Changing a nanobody against a rubrerythrin diiron-binding domain-containing protein

The target is a rubrerythrin diiron-binding domain-containing protein from an Acidobacteriota bacterium.

Target sequence: MQILTVLSAIESIETSVAKLYEWFSDNFTADREASGFFFRLAMQERSHATMVAFSKGLVRRSPNDFSAIDFDMALVDDLLQTVTDFRTQNPQPSLVQALDFSMAIESHAAEGIHRTTVIQSNPDVSKMINSLAKADHEHFKLLKDYADKVRRRTKIADGMASAS

Starting nanobody, numbered sequentially along the chain: EVQLVESGGGLVQPGGSLRLSCAASGRTVSKYAMGWFRQAPGKGRELVASIYKSDANIYYPDSVEGRFTISRDNAKRMVYLQMNSLRAEDTAVYYCAAENASKGSGGDDYWGQGTQVTVSS

Backbone model:
């Protein structure tokens, strides 16, 4: 499989996830913390897509300098479809739904494409993709920490309502 | 269609300040997520500031937070980047961008031609 095909898949993932997080940010405008949280993640994903687009330009100028990459592209199609289906099936998601779905997306098997690309590509592309993979790991931790916080708040509020 | 023209770049000493301007035409800038990207030689474009439709959400990466301020004036169709405490690593071509908010696609982003910022003693 040509590296341009793999880089286009990475760009599609980053772009689709950015759009998902922007959409969540728009859904939570009444909750400034939630809206700002997703907007920050969306902008980081957007920046990643731009870096990948630049790397595709490097590959196009020297296509014979890059080896083929082996990755199951059906995983990419599944991730992209899963994002589309979620938005269709949940037009007004709760904050907990959005956080849980975001964690599922950030841990999706298609995210393995970053690690595979790092291992199998030349040093310049590998260095760029490795920095994106590190950022994705940080995103999962941020999502998990926030989801735990939101769940604790919900439990406290439910306990207070029962006591009143 | 949106056409974007940047201005305000130049040569500045470390610790100095510059204000970049982005004039938008065609559509109101209020309909887009507007941003500033920079590109150092041999590198990809890096997002350095973004402002969403309502000004309620503003983003800066850690590398510029506290030094750069994005703002916009919808009546004048202008987006600004105030850059303070400039460092040599801020040397780049700075691009204004408008994000296409098309649902379910990558969409086309709109880019200016860029303005050079050089931070050098």
């Amino acid at each position: 499989m040509q590296i341009l095909t793999v880089l286009s898949a990475i760009e599609s993932i980053e772009t689709s996830v950015a759009k998902l997080y922007e959409w969540f940010s728009d859904n939570f405008t009444a909750d400034r913390e939630a809206s700002g949280f997703f907007f920050r993640l969306a902008m980081q994903e957007r920046s990643h897509a731009t870096m990948v687009a630049f790397s595709k330009g490097l590959v196009r100028r020297s296509p014979n300098d890059f080896s083929a990459i082996d990755f199951d592209m059906a995983l990419v199609d599944d991730l992209l479809q899963t994002v589309t289906d979620f938005r269709t099936q949940n037009p007004q998601p709760s904050l907990v739904q959005a956080l849980d779905f975001s964690m599922a997306i950030e841990s999706h098997a298609a995210e393995g494409i970053h690690r595979t690309t790092v291992i199998q590509s030349n040093p310049d592309v590998s260095k760029m993709i490795n920095s994106l993979a590190k950022a994705d790991h940080e995103h999962f931790k941020l999502l998990k920490d926030y989801a735990d916080k939101v769940r604790r708040r919900t439990k406290i509020a439910d306990g207070m309502a029962s006591a009143s | 269609e949106v056409q974007l023209v940047e201005s305000g770049g130049g040569l500045v000493q470390p610790g100095g300040s510059l204000r970049l301007s982005c004039a938008a035409s065609g559509r109101t800038v209020s309909k887009y997520a507007m941003g500033w990207f920079r590109q150092a030689p041999g590198k990809g474009r890096e997002l350095v500031a973004s402002i969403y439709k309502s000004d309620a959400n503003i983003y800066y990466p850690d590398s510029v937070e506290g030094r750069f301020t994005i703002s916009r004036d919808n009546a004048k169709r202008m987006v600004y980047l105030q850059m303070n405490s400039l460092r040599a690593e801020d040397t780049a071509v700075y691009y204004c961008a408008a994000e296409n908010a098309s649902k379910g696609s990558g969409g086309d982003d709109y880019w200016g031609q860029g303005t050079q910022v050089t931070v050098s003693s």

All structures and outcomes here are computed, and none is measured in an experiment.

1. The first mutant combines p.Glu99Gly and p.Asn100Asp in CDR3, and ranks far worse than the start. Binder Glu99 packs against target Arg46 and forms a salt bridge with it, while Asn100 has no lasting contact. Glycine can supply neither packing nor charge, a plausible cost, but the mutant has no reliable pose to inspect. The start remains the working design.

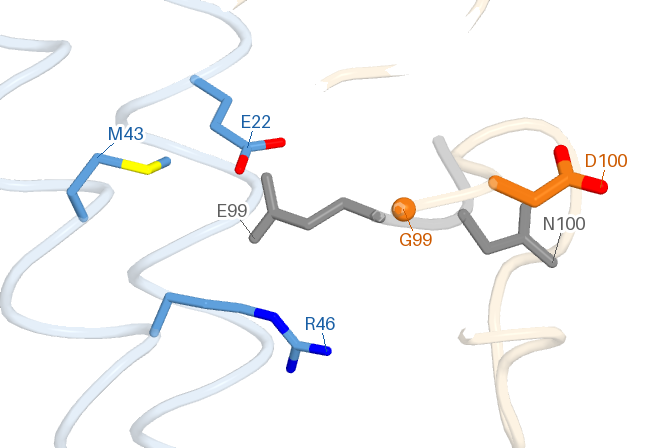
The p.Glu99Gly and p.Asn100Asp mutant overlaid on the earlier pose near target Glu22, Met43 and Arg46, with old side chains gray, new ones orange and target residues blue. Here and below, any dashes link polar atoms that lie close in one sampled model; only those that persist from model to model count as bonds in the text.

2. In CDR2, p.Ser50Phe is predicted to be very harmful. The small serine sits against target Phe39 and Met43, and with phenylalanine the complex cannot be modelled with confidence. Even beside hydrophobic partners a ring needs room, which is probably lacking here. Ser50 stays.

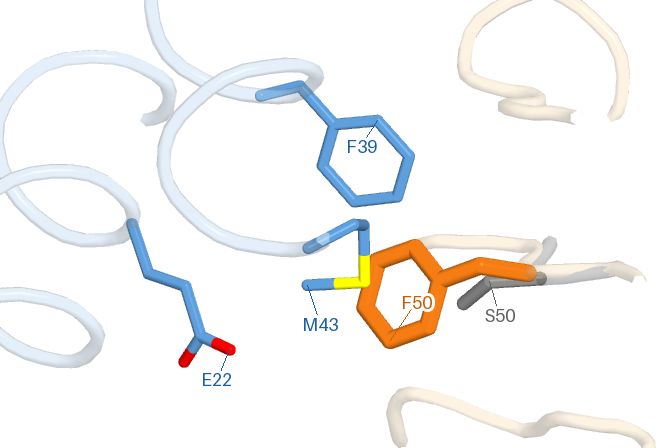
The p.Ser50Phe change overlaid on the earlier pose, with target Glu22, Phe39 and Met43.

3. The CDR3 pair p.Lys103Ser and p.Gly106Leu ranks about level with the working design. The original residues only graze target Arg87 and Lys19, respectively. Ser103 now makes a backbone hydrogen bond to Lys19, Leu106 rests on target Arg46 and Ala49, and binder Glu99 gains a salt bridge to Lys19. These added contacts bring no net benefit, and neither change is kept.

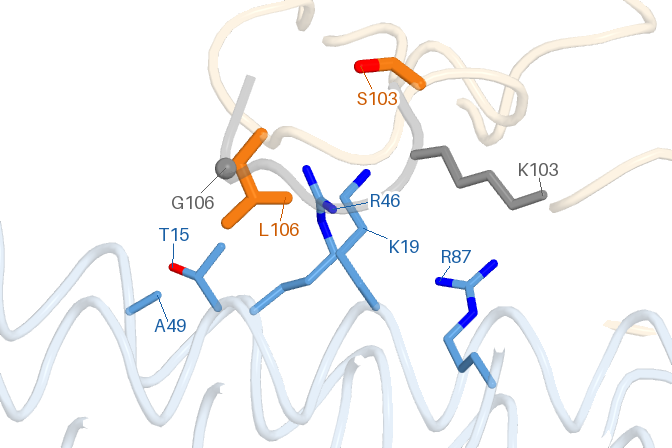
The p.Lys103Ser and p.Gly106Leu changes, with target Lys19, Arg46, Ala49 and Arg87.

4. Together, p.Ala56Glu and p.Ile58Leu in CDR2 are expected to reduce affinity sharply. Ala56 hydrogen-bonds through its backbone to target Arg32, and Ile58 just brushes target Phe39. Glutamate might seem a natural partner for arginine, yet no dependable pose emerges. The two effects cannot be separated, and both changes are dropped.

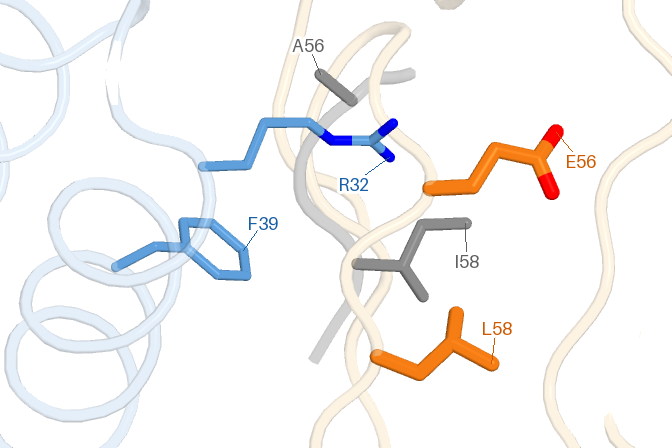
The p.Ala56Glu and p.Ile58Leu changes, with target Arg32 and Phe39.

5. The CDR3 change p.Gly107Asn is predicted to be helpful. Neither residue touches the target consistently, so contacts do not explain the gain. Asparagine may restrict the loop, since it allows fewer backbone conformations than glycine. This mutant becomes the working design.

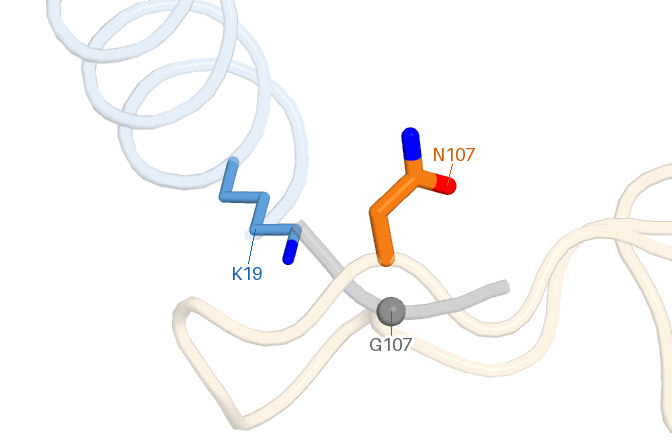
The p.Gly107Asn change, with target Lys19.

6. With p.Ile58Thr in CDR2 and p.Ser105Gly in CDR3, the mutant is far inferior by the score. Ile58 lies at the edge of target Phe39, and Ser105 lightly touches target Thr15 and Lys19. Such faint contacts hardly account for the resulting uncertainty in the pose. The pair is discarded.

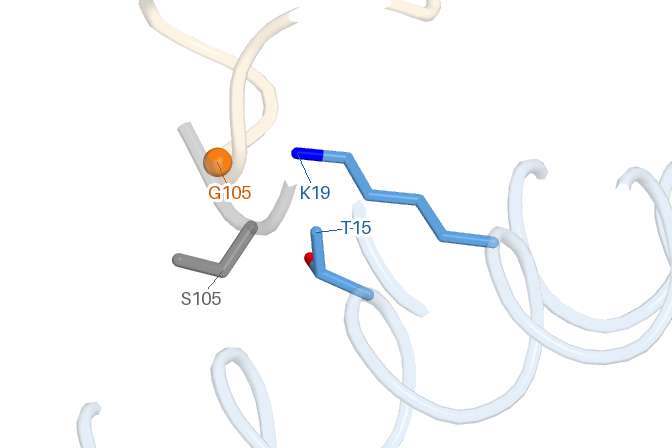
The p.Ser105Gly change overlaid on the earlier pose, with target Thr15 and Lys19.

7. Combining p.Tyr52Ile in CDR2 with p.Gly104Gln in CDR3 gives a mutant that ranks much worse. Tyr52 lies against target Glu22 and Phe39 and hydrogen-bonds to target Asp26, while the Gly104 backbone bonds to target Lys19. The mutant cannot be placed reliably. Branching at position 52 or lost flexibility at 104 could be responsible, and neither change is retained.

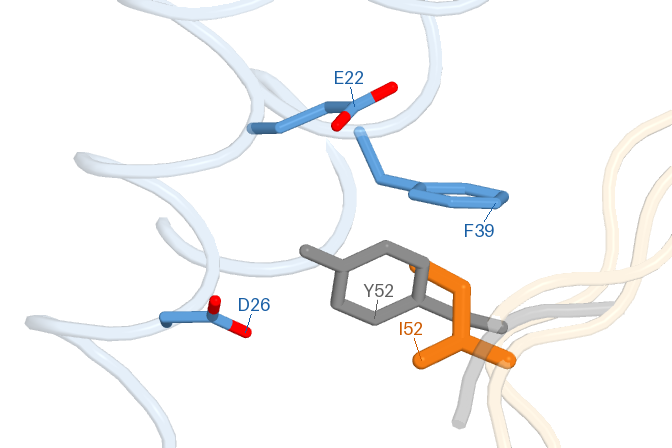
The p.Tyr52Ile change overlaid on the earlier pose, with target Glu22, Asp26 and Phe39.

8. Next, p.Asn57Ile in CDR2 and p.Ala97Glu in CDR3 are jointly predicted to be harmful. Asn57 hydrogen-bonds to target Ser25 and Ser35, whereas isoleucine only packs, against target Arg32, Ser35, Gly36 and Phe39. Glu97 turns a marginal contact with target Arg46 into a salt bridge, and binder Tyr52 gains a hydrogen bond to the Ser25 backbone. However, the pose shifts: binder Phe37 leaves target Thr50, and binder Tyr60 and Asp62 lose their bonds to target Arg40. The losses apparently outweigh the gains, so the working design stands.

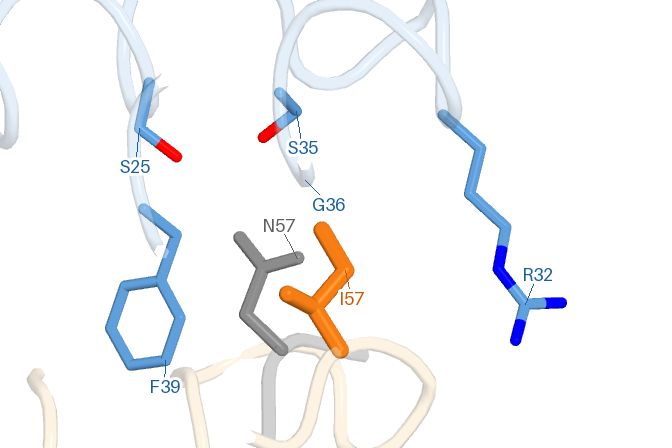
The p.Asn57Ile change, with target Ser25, Arg32, Ser35, Gly36 and Phe39.

9. Introducing p.Ala33Phe in CDR1 and p.Tyr59Arg in CDR2 is expected to reduce affinity greatly. Ala33 has no persistent contact, but Tyr59 spans target Phe39, Arg40, Met43 and Gln44. Arginine would remove that ring and put a positive charge near Arg40, while Phe33 may add crowding. With no trustworthy pose, either explanation remains possible, and both changes are set aside.

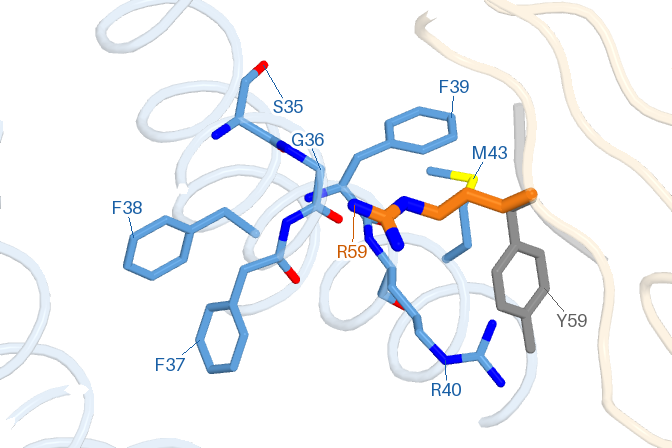
The p.Tyr59Arg change overlaid on the earlier pose, with target residues including Phe39, Arg40 and Met43.

10. On its own, p.Ile58Thr ranks far worse. The slight contact with target Phe39 offers little explanation, yet the pose again becomes uncertain, so this change could suffice to explain mutant 6. Isoleucine may support the shape of CDR2 between Asn57 and Tyr59, and it stays.

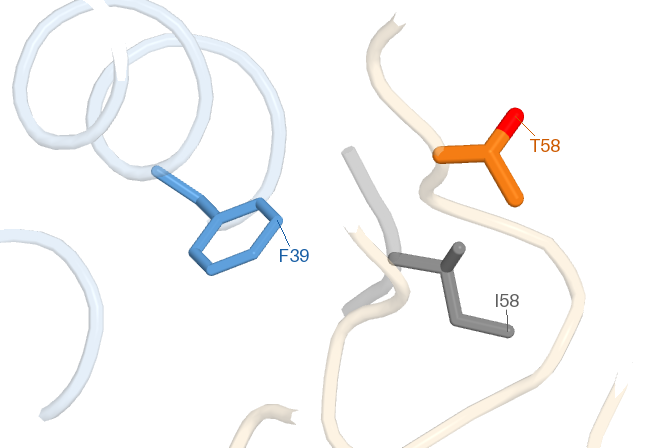
The p.Ile58Thr change, with target Phe39.

11. The mutant carrying p.Tyr52Asn and p.Ser105Gly is far superior by the score. Asn52 keeps the packing on target Phe39 but gives up tyrosine's contacts with target Glu22 and Asp26. Gly105 skims target Thr15 and Lys19 just as serine does, and binder framework residue Arg45 now packs against target Thr50. A smaller residue at 52 or a freer CDR3 may let the nanobody settle better, though neither change can claim the credit alone. Both join Asn107 in the working design.

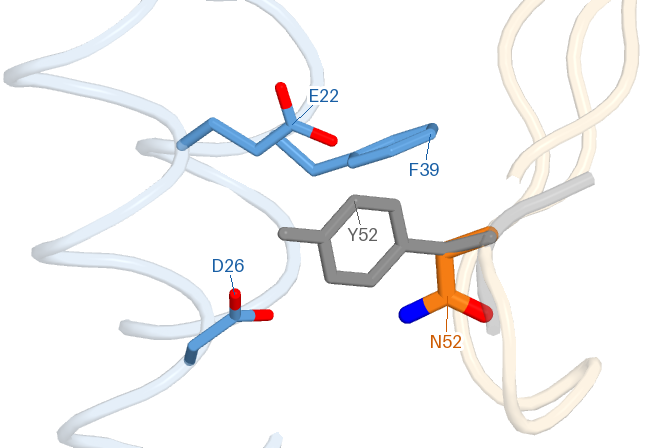
The p.Tyr52Asn change, with target Glu22, Asp26 and Phe39.

12. In CDR1, p.Ala33Thr is predicted to be harmless, though no improvement. Alanine scarcely reaches target Glu22, while threonine hydrogen-bonds to it and contacts target Phe39 and Met43. The cost of taking polar groups out of water may cancel that gain. Ala33 is retained.

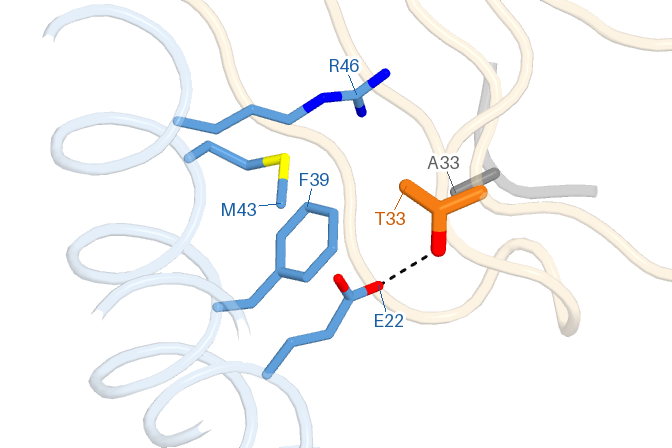
The p.Ala33Thr change, with target Glu22, Phe39, Met43 and Arg46.

13. A large drop in affinity is expected from p.Asn52Val. Asparagine rests on target Phe39, but hydrophobic valine yields no convincing pose. Like the isoleucine in mutant 7, valine branches at its first side-chain carbon and has no polar tip, and either feature may suit this site poorly. Asn52 stays.

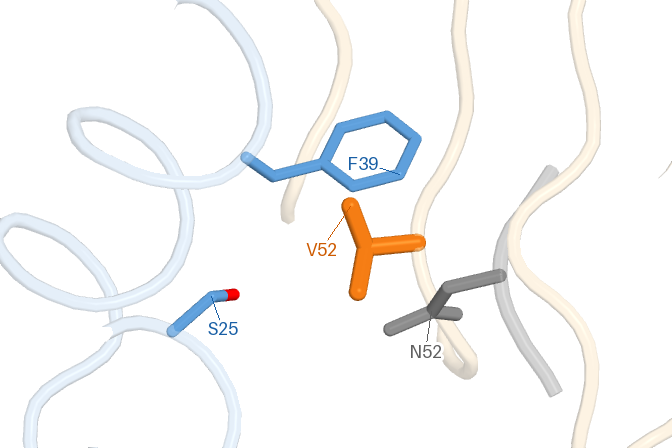
The p.Asn52Val change, with target Ser25 and Phe39.

14. With p.Ala56Leu, the ranking is essentially unchanged. In the working design Ala56 only grazes target Arg32, whereas Leu56 packs against it and makes a backbone hydrogen bond. This part of CDR2 seems to accept extra bulk without profiting from it, and the change is not adopted.

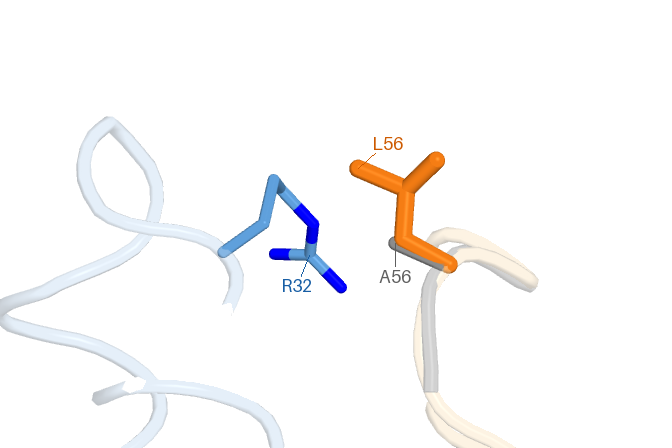
The p.Ala56Leu change, with target Arg32.

15. The change p.Asn57Asp is predicted to be strongly harmful. Aspartate keeps the contacts with target Ser35 and Phe39, adds a salt bridge to target Arg32 and bonds to the backbone of target Gly36. But the hydrogen bond to target Ser25 disappears, and binder Phe37 again leaves target Thr50. As with Ile57, the site probably misses the neutral amide, which can both donate and accept hydrogen bonds. Asn57 remains.

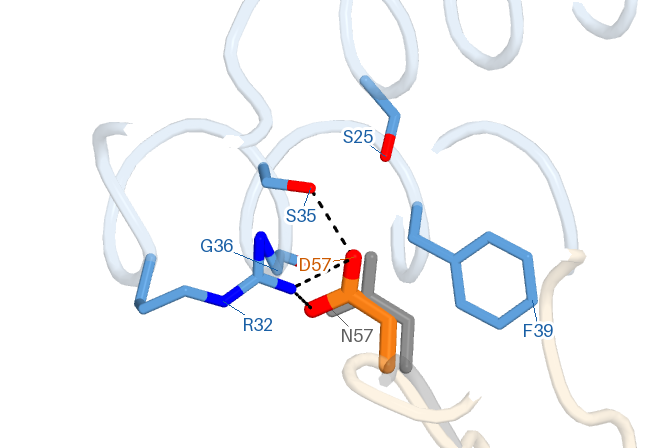
The p.Asn57Asp change, with target Ser25, Arg32, Ser35, Gly36 and Phe39.

16. Pairing p.Asn52Asp with p.Glu99Gln produces a mutant that is inferior by the score. Asp52 still packs on target Phe39, and Gln99 keeps the contact with target Arg46 while removing a like charge near target Glu22. Binder Gly104 and Gly106 gain backbone hydrogen bonds to target Lys19, and binder Arg45 trades its packing on target Thr50 for a backbone bond. The contacts give no clear cause, although the charge introduced at 52 may sit badly near the target's acidic residues. Neither change is carried forward.

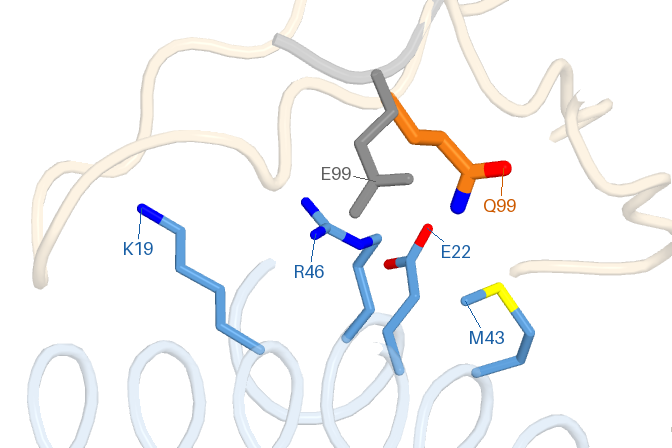
The p.Glu99Gln change, with target Lys19, Glu22, Met43 and Arg46.

17. Together, p.Ala56Leu and p.Glu99Gly rank far worse. Leu56 again makes its backbone hydrogen bond to target Arg32, but Gly99 loses glutamate's packing against target Arg46. Since p.Ala56Leu alone is neutral, the glycine is the likely cause, in keeping with mutant 1. The working design is unchanged.

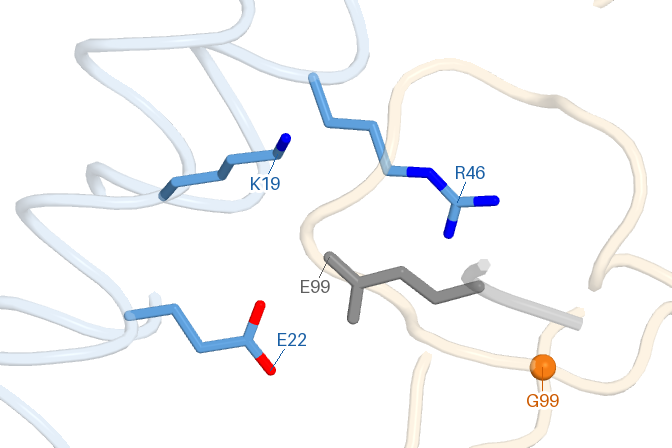
The p.Glu99Gly change, with target Lys19, Glu22 and Arg46.

The best design overall is mutant 11, carrying p.Tyr52Asn, p.Ser105Gly and p.Gly107Asn. It ranks far better than the start, and its interface is predicted with confidence.

Final sequence: EVQLVESGGGLVQPGGSLRLSCAASGRTVSKYAMGWFRQAPGKGRELVASINKSDANIYYPDSVEGRFTISRDNAKRMVYLQMNSLRAEDTAVYYCAAENASKGGGNDDYWGQGTQVTVSS

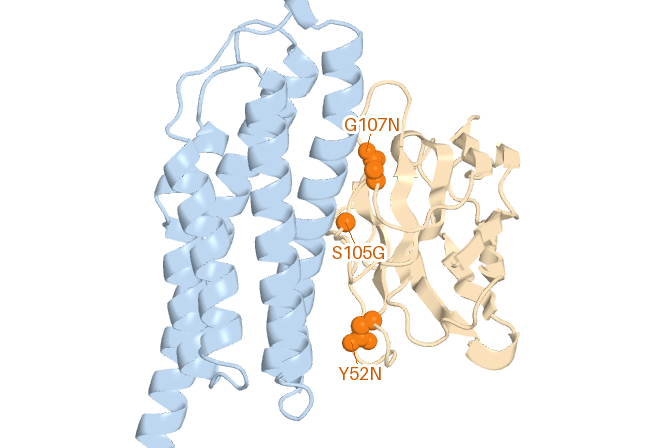
The final complex, with the target pale blue, the binder pale orange and side chains that differ from the start as orange spheres.

The predictions favor a binder that covers the target's helical face from Phe39 to Phe54, using framework residues as well as loops. Around target Phe39 and Met43, they favor a small Ser50, a compact, neutral Asn52 and an aromatic Tyr59, with Asn57 bonding to target Ser25 and Ser35 and Ile58 left intact. Binder Tyr60 and Asp62 hold target Arg40, while binder Phe37, Arg45, Leu47 and Trp111 cover the stretch from target Met43 to Phe54. In CDR3, Glu99 packs against target Arg46 and Asp109 pairs with its charge. Asn107 helps without steady contact, whereas the benefit of Gly105 cannot be separated from that of Asn52.

The predictions disfavor a bulky ring at binder position 50, valine and possibly isoleucine at 52, aspartate at 57, threonine at 58 and glycine at 99. Extra contacts from positions 33, 56, 103 and 106 bring no evident gain, and the new salt bridges from 57 and 97 both come in poorer mutants that lose framework contacts. Keeping the whole face seated appears to matter more than adding any one bond.